Reshaping an antibody against an RNA phosphodiesterase

An arginine projects from a helix of the RNA 2',3'-cyclic phosphodiesterase of Actinomycetes, offering a binder both a positive charge and a long hydrocarbon stem. Here an antibody Fv sits over that helix and is altered one mutant at a time. All structures and binding outcomes are computational estimates, and none has been measured.

The target sequence: MVQSAELLLDSGLDTTVRREWAALSDAGLPSQNRHRGESNRPHITVSVASSMPASVDSGTAVRFDPFDVRLGGLVVFGGRTATLARLVVPSVELLDLHARMHAAVGPGSFDNVAIGHWTPHVTLARRLTPDEAGAATRLLCPHLDDLIGSAVALRRWDGDNKCEWRIG

The starting antibody: VH: EVQLVQSGAEVKKPGSSVKVSCKASGYTFTSSIMHWVRQAPGQGLEWIGEIWVNDGETKYNQKFKDRATLTVDKSTSTAYMELSSLRSEDTAVYYCAREIILLLQYALAVWGQGTLVTVSS VL: DIQMTQSPSSVSASVGDRVTITCKASQSIYRWFAWYQQKPGKSPKLLIYKANKLASGVPSRFSDSGSGTDFTLTISSLQPEDFATYFCQQSHNGAYTFGGGTKVEIK

Predicted structure:
Amino acid sequence: MVQSAELLLDSGLDTTVRREWAALSDAGLPSQNRHRGESNRPHITVSVASSMPASVDSGTAVRFDPFDVRLGGLVVFGGRTATLARLVVPSVELLDLHARMHAAVGPGSFDNVAIGHWTPHVTLARRLTPDEAGAATRLLCPHLDDLIGSAVALRRWDGDNKCEWRIG
Amino acid sequence: EVQLVQSGAEVKKPGSSVKVSCKASGYTFTSSIMHWVRQAPGQGLEWIGEIWVNDGETKYNQKFKDRATLTVDKSTSTAYMELSSLRSEDTAVYYCAREIILLLQYALAVWGQGTLVTVSS
Amino acid sequence: DIQMTQSPSSVSASVGDRVTITCKASQSIYRWFAWYQQKPGKSPKLLIYKANKLASGVPSRFSDSGSGTDFTLTISSLQPEDFATYFCQQSHNGAYTFGGGTKVEIK
Repeated sequence: MVQSAELLLDSGLDTTVRREWAALSDAGLPSQNRHRGESNRPHITVSVASSMPASVDSGTAVRFDPFDVRLGGLVVFGGRTATLARLVVPSVELLDLHARMHAAVGPGSFDNVAIGHWTPHVTLARRLTPDEAGAATRLLCPHLDDLIGSAVALRRWDGDNKCEWRIG
Repeated sequence: EVQLVQSGAEVKKPGSSVKVSCKASGYTFTSSIMHWVRQAPGQGLEWIGEIWVNDGETKYNQKFKDRATLTVDKSTSTAYMELSSLRSEDTAVYYCAREIILLLQYALAVWGQGTLVTVSS
Repeated sequence: DIQMTQSPSSVSASVGDRVTITCKASQSIYRWFAWYQQKPGKSPKLLIYKANKLASGVPSRFSDSGSGTDFTLTISSLQPEDFATYFCQQSHNGAYTFGGGTKVEIK
């Protein structure tokens, strides 16, 4: 299981991403809205590791003022199955938060969140076949204007115990 | 094609409740977010709330959250809006309106014909 | 929370005139913005969504410019069927808010 720190979006951007989730599931495609519960929210994972020190939650690295977020085009993370996401356009504020979190989490961070390796994104669907990723792209492409809003909070996700709490 | 047909006009006394129905046809009902909007005589449009037909999740305008209840009946393709503790200022035409999930318009694409609710003593 | 201030409240115009109607949001709503037309005794009709996209069947004489907080509906050459009340609407924060309306009348 994994431990993660995740940026939460303003209510408008959150709602807009949830509508993209709904469009995928309505078309019979894999979608992030398959998961029910309050913890299932659109988010940007800024840090992920097999474990995280409890000191991260109370440290200064989690402090930030709300900042603008732009979701750009689609990103596909490959493998035997694909993950479809919206790219988060990098900003100074986002990259600074990510770097501070990476330093605070330390050893055990996954390679995909390492400095210079991180592709910031908001997940739309997981476990897609290549054909399903193509279908999802065809569905969304006519509506793929940039989505704009702000990052407003940071939460900790405990993948082992399936619980969350606010840390910034 | 796509139609939203609402129940008929109602006359109500202050303090009572009203339940307006909105029957959908010509599309897959569960592919919708159903909105409710009212318009007092000679006035503008006021959003009451929305219901996600597939799972029944709702959001309300803060002004109405204590008095309005939105529900759906999937078996009859009908959405309902109930407004309680009616007052004379609740006299208005009440519209249902559909947001179509697959079109990703973030707007109210199809409207019912409206239901006049008159609250008078 | 988000207030939509629409102006003017009414416009007197002749067929063929260019008409502009403005709507201002109390905070940025980016492009989560729509225009509706309502004729007397009828339901509203969607004209424009996502700030600048025409709804199906809407004539190209209707357009919108703007983003963020300031939006302008333009009717480039007013036709007899365009005499109506126009409402703006935001959909950014998950709660829909309408402007007060602009009545376009025969001069």

Antibody residues carry H: for the heavy chain or L: for the light chain, and target residues have no prefix. Numbering runs sequentially along each chain, without an antibody scheme.

The arginine is Arg19. In the starting model it forms salt bridges with H:Glu50 and H:Glu99, amid hydrophobic and aromatic heavy-chain residues. The light chain covers Ser11, Gly12 and the stretch from Asp145 to Gly149. Each mutant is made from, and compared with, the best design so far, called the reference.

What does H:I33E + L:G94Y do? H:Ile33 rests against Arg19, while L:Gly94 only grazes Gly12 and Thr15.

Result: predicted affinity decreases, and the starting design remains the reference. The mutant has no reliable modelled placement, so contacts cannot explain the loss or tell the swaps apart.

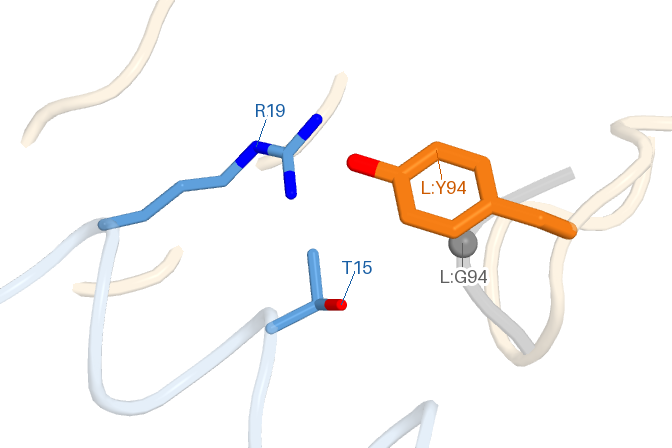
L:G94Y near Thr15 and Arg19, overlaid on the reference pose, with the old residue gray, the new one orange and target residues blue. Each close-up shows one of several predicted models, with close polar atoms joined by dashes; only those that persist from model to model count as bonds in the text.

How does H:I33V + H:E99Q fare? Both original residues lie against Arg19, and H:Glu99 also pairs with its charge.

Result: the pair is computed to be unfavorable. Its pose is uncertain, but valine offers less hydrophobic surface and glutamine has no charge, so either could loosen the hold on Arg19.

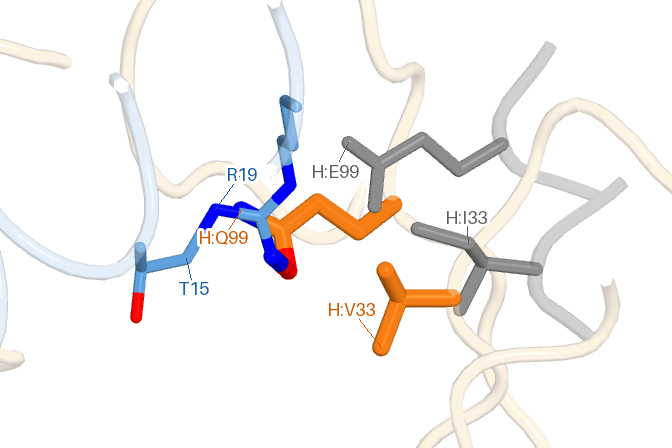
H:I33V + H:E99Q with Thr15 and Arg19.

What happens with H:Y106G? This tyrosine in CDR-H3, the third heavy-chain binding loop, leans on Thr16 and Arg19.

Result: computed binding goes down, and no dependable pose emerges. Glycine removes the whole side chain and frees the backbone, so a floppier loop could matter as much as the missing ring.

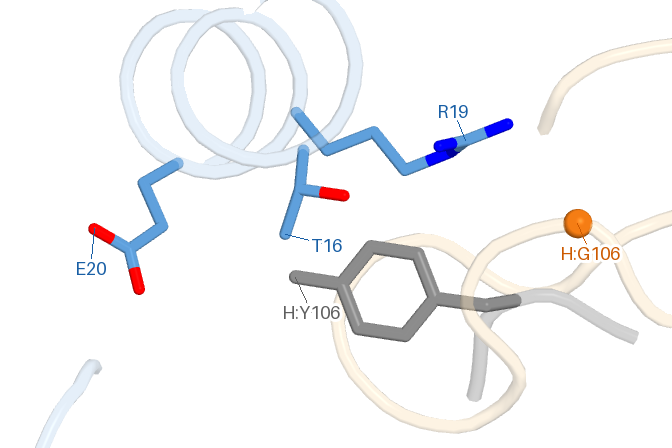
H:Y106G with Thr16, Arg19 and Glu20.

What about H:S31W? The small serine in CDR-H1 makes only glancing contact with Asp26.

Result: the mutant is inferior by the score. It cannot be placed with confidence, though tryptophan may simply be too bulky for this polar edge of the site.

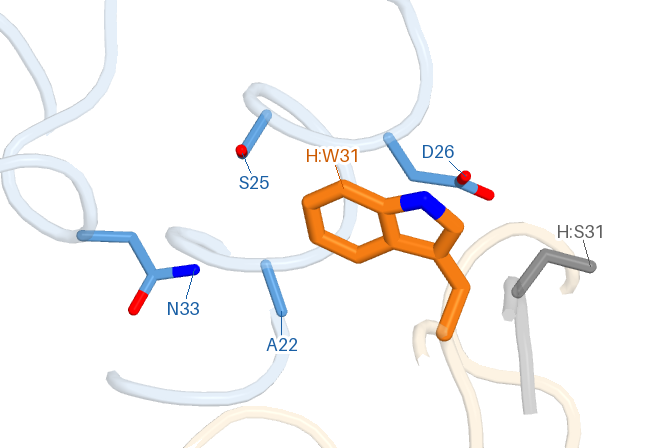
H:S31W with Ala22, Ser25, Asp26 and Asn33.

What follows from H:D55E? H:Asp55 in CDR-H2 forms a salt bridge with Arg36, and glutamate carries the same charge one carbon farther out.

Result: predicted affinity increases greatly, and this mutant becomes the reference. H:Glu55 trades the salt bridge for a hydrogen bond to Asn33, while H:Trp52 gains contact with Arg18. The extra reach may let the loop settle more comfortably against the helix.

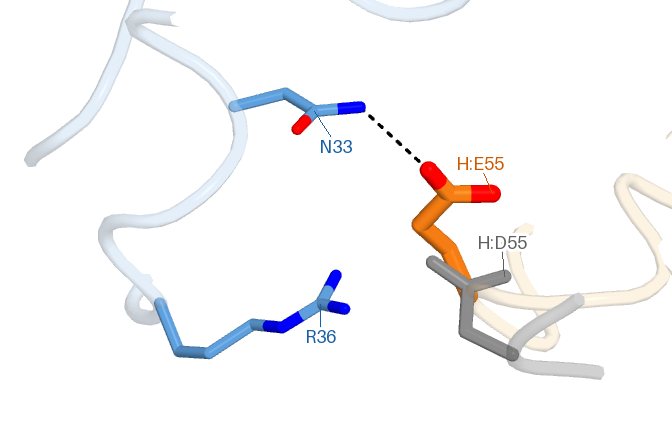
H:D55E with Asn33 and Arg36.

How does H:L104Y + L:W32Y compare? In the new reference, H:Leu104 nestles against Arg19, Ala23 and His143, and L:Trp32 lies on Leu147.

Result: the pair is predicted to destabilize the complex severely, and it yields no trustworthy pose. Tyrosine might crowd the space that leucine fills, but this mutant cannot assign the loss to either swap.

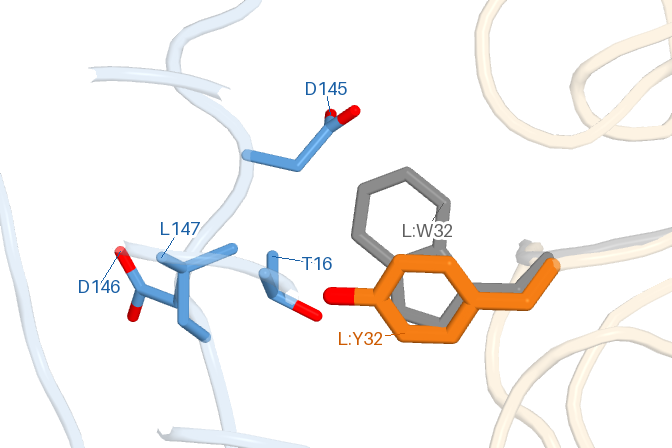
L:W32Y overlaid on the reference pose, with Thr16, Asp145, Asp146 and Leu147.

What is the effect of H:I33T + H:N54H? H:Ile33 contacts Arg19, and H:Asn54 just brushes Asp26.

Result: computed binding goes down sharply, again with no clear pose to interpret. Every mutant replacing H:Ile33 has lost ground, which suggests that a full hydrophobic side chain suits the arginine's stem, although each carries a second swap.

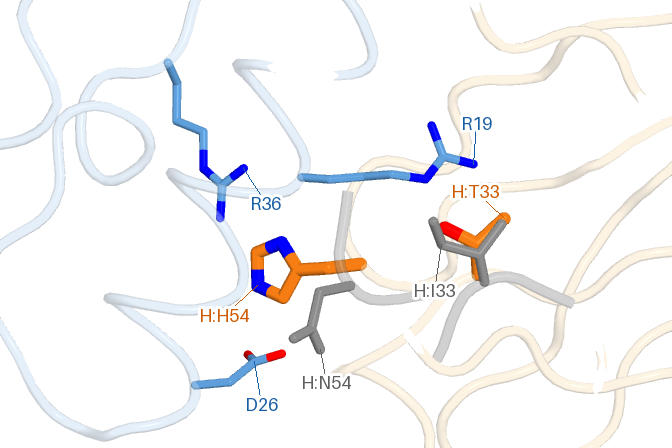
H:I33T + H:N54H overlaid on the reference pose, with Arg19, Asp26 and Arg36.

What does H:S31R bring? In the current reference, H:Ser31 forms a hydrogen bond with Asp26.

Result: the swap is computed to be unfavorable. The arginine lies against Asp26 and hydrogen bonds to its backbone, without forming a salt bridge. Nearby opposite charges do not always pair, and the tryptophan and arginine results together suggest that this position prefers something small.

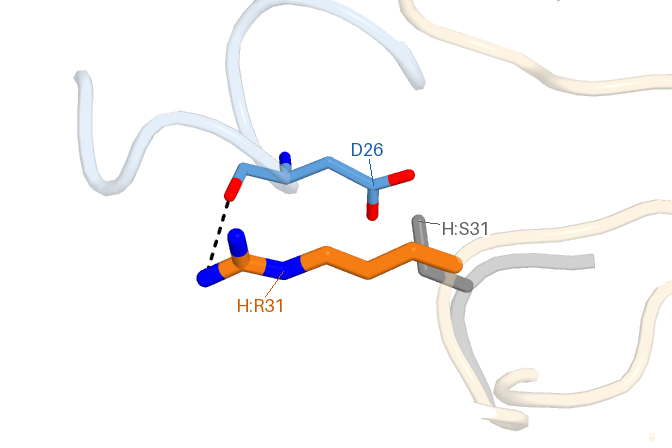
H:S31R with Asp26.

Where does H:Y106A + L:W32Y lead? H:Tyr106 presses on Thr16 and Arg19, and L:Trp32 on Leu147.

Result: the mutant is far superior by the score and becomes the reference, with H:D55E retained. L:Tyr32 contacts Gly12 and Ile148 and hydrogen bonds to the Ile148 backbone, while H:Ala106 scarcely reaches Arg19. Elsewhere, H:Trp52 gains Ala22 and H:Asn54 forms a hydrogen bond with Asp26. There are apparent costs too: H:Glu55 approaches the like charge of Asp26, H:Leu102 leaves Asp26, and H:Leu104 leaves Ala23 and His143.

Tyrosine's hydroxyl may anchor the light chain to the target's strand while alanine makes room for the interface to shift. Neither swap can take sole credit, and L:W32Y also belongs to an earlier, much poorer mutant, so its partner appears to matter.

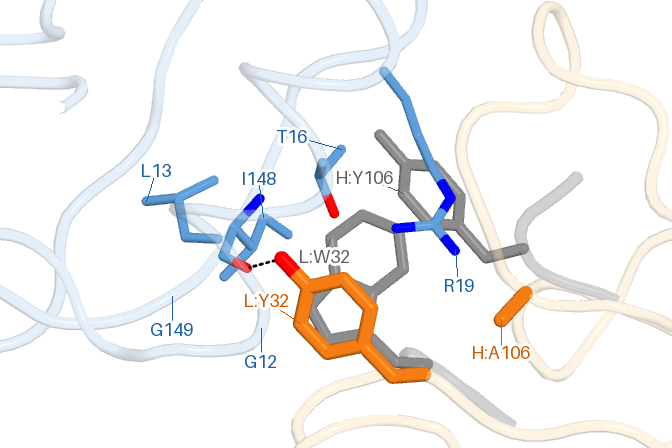
H:Y106A + L:W32Y, with the previous binder overlaid on the new pose, beside Gly12, Leu13, Thr16, Arg19, Ile148 and Gly149.

What comes of H:A106G + L:N93D? H:Ala106 sits at the fringe of Arg19, and L:Asn93 hydrogen bonds to Ser11.

Result: predicted affinity decreases. Aspartate keeps the Ser11 bond and glycine still skims Arg19, but CDR-H3 rearranges. H:Gln105 gains hydrogen bonds to the backbone of Gly12 and Thr16, H:Leu102 exchanges Leu139 for Glu20, H:Ile101 loses Ala23, and H:Leu104 loses Arg19. Glycine may unsettle the loop, although the added charge could also contribute.

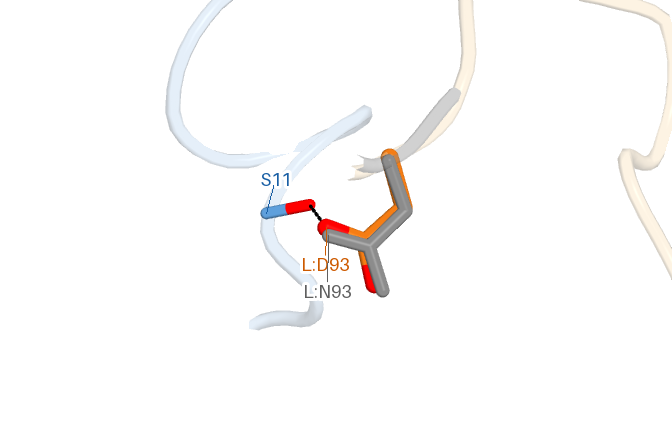
L:N93D with Ser11.

What does H:E99Q do alone? H:Glu99 lies along Arg19 and forms a salt bridge with it.

Result: the swap is predicted to destabilize the complex greatly. Glutamine keeps only faint contact with Arg19. H:Trp52 gains Thr15 and the H:Leu104 backbone bonds to Arg19, but L:Lys53 loses its salt bridge to Asp145 and L:His92 its hydrogen bond to Asp10. Because glutamine is nearly the same shape as glutamate, the missing charge is the likely cause.

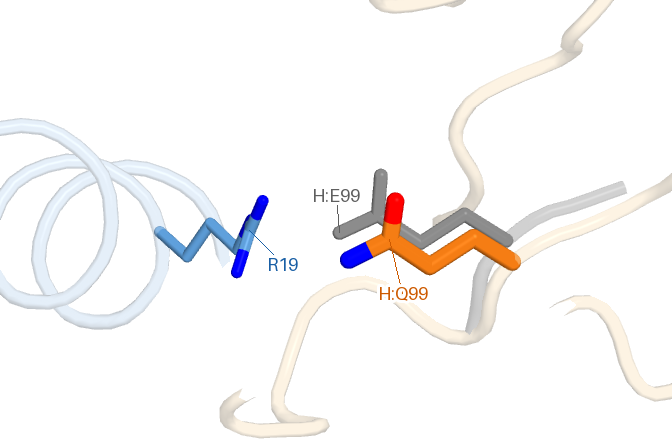
H:E99Q with Arg19.

How does L:Y96G turn out? This CDR-L3 tyrosine has only marginal contact with Thr15 and Arg19.

Result: computed binding goes down. Glycine makes no lasting target contact, H:Glu99 fits less closely against Arg19, and the hydrogen bonds from L:His92 to Gly12 and from L:Asn93 to Ser11 disappear. The ring probably supports neighbors that do the binding.

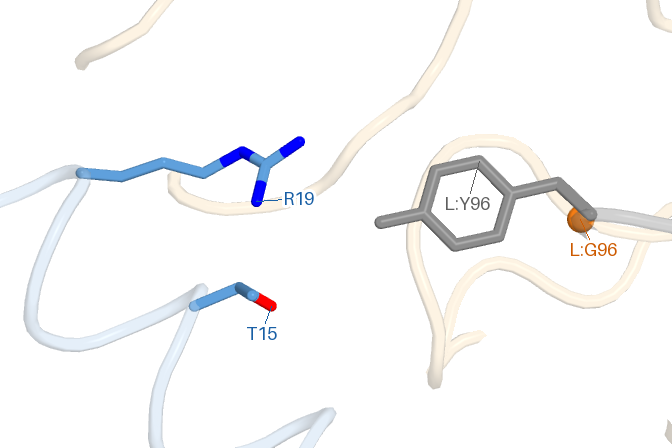
L:Y96G with Thr15 and Arg19.

What changes with L:N93I? The asparagine hydrogen bonds to Ser11, and its replacement is nonpolar.

Result: predicted affinity is essentially unchanged, and the reference stays. Isoleucine only skirts Asp10, Ser11 and Gly12, and L:His92 loses its hydrogen bonds to Asp10 and Gly12. New contacts of H:Ser31 with Asp26 and of L:Tyr30 with Asp68 may compensate.

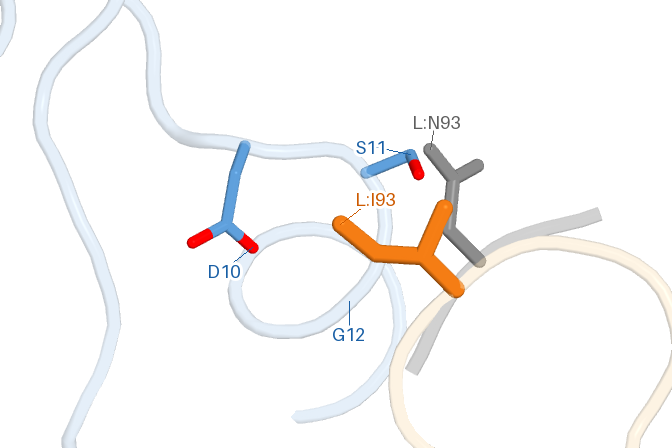
L:N93I with Asp10, Ser11 and Gly12.

What happens with H:I101L + H:A106G? H:Ile101 spans Arg19, Ala22 and Ala23, while H:Ala106 lightly touches Arg19.

Result: the mutant is inferior by the score. Leucine keeps Arg19 and Ala22 but misses Ala23, and glycine remains at the edge of Arg19. H:Leu104 loses Arg19 and Glu20, H:Leu102 moves from Leu139 to Glu20 and Leu140, and H:Asn54 settles against Asp26. The loop shifts much as in the other H:A106G mutant, which points toward glycine without clearing leucine.

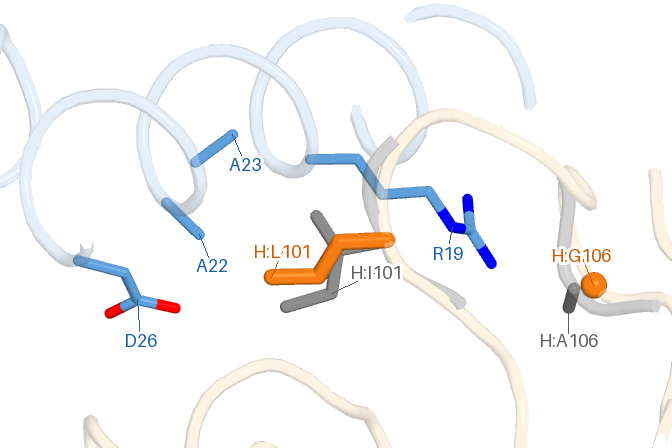
H:I101L + H:A106G with Arg19, Ala22, Ala23 and Asp26.

The best design overall is H:D55E + H:Y106A + L:W32Y. Its predicted binding is far better than that of the starting antibody, and its interface is modelled with confidence.

Its sequence: VH: EVQLVQSGAEVKKPGSSVKVSCKASGYTFTSSIMHWVRQAPGQGLEWIGEIWVNEGETKYNQKFKDRATLTVDKSTSTAYMELSSLRSEDTAVYYCAREIILLLQAALAVWGQGTLVTVSS VL: DIQMTQSPSSVSASVGDRVTITCKASQSIYRYFAWYQQKPGKSPKLLIYKANKLASGVPSRFSDSGSGTDFTLTISSLQPEDFATYFCQQSHNGAYTFGGGTKVEIK

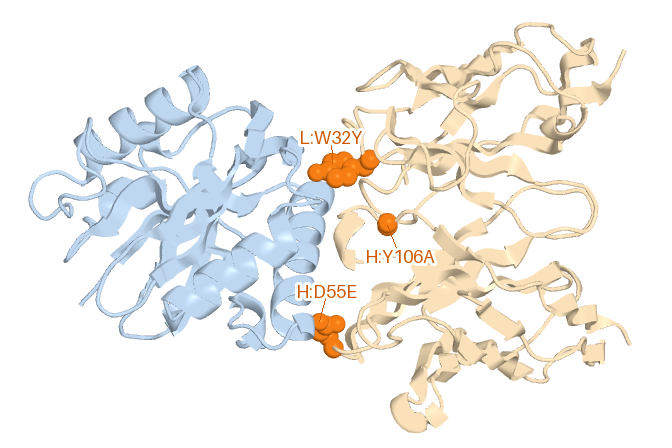
The final complex, with the target pale blue, the antibody pale orange and the side chains changed from the start as orange spheres.

The predictions favor a binder that surrounds Arg19 with both charge and hydrophobic surface. H:Glu50 and H:Glu99 supply the acids, with the clearest evidence for H:Glu99, while H:Ile33, H:Trp52, H:Ile101 and H:Leu104 cover the arginine and its helix. At the polar edge, glutamate is favored over aspartate at H:55. In the final model its backbone bonds to Arg36, H:Glu57 provides the salt bridge there, and H:Asn54 bonds to Asp26.

On the light chain, the models favor L:Tyr32 reaching the Ile148 backbone, in combination with the small H:Ala106. L:Tyr30 covers the same strand, L:Lys50 and L:Lys53 pair with Asp145, and L:His92 holds Asp10 through Gly12, while L:93 appears more tolerant. The predictions argue against neutralizing H:Glu99, putting bulky residues at H:31, or placing glycine at H:106 or L:96. With less certainty, since those swaps came in pairs, they also discourage replacing H:Ile33, H:Ile101 or H:Leu104.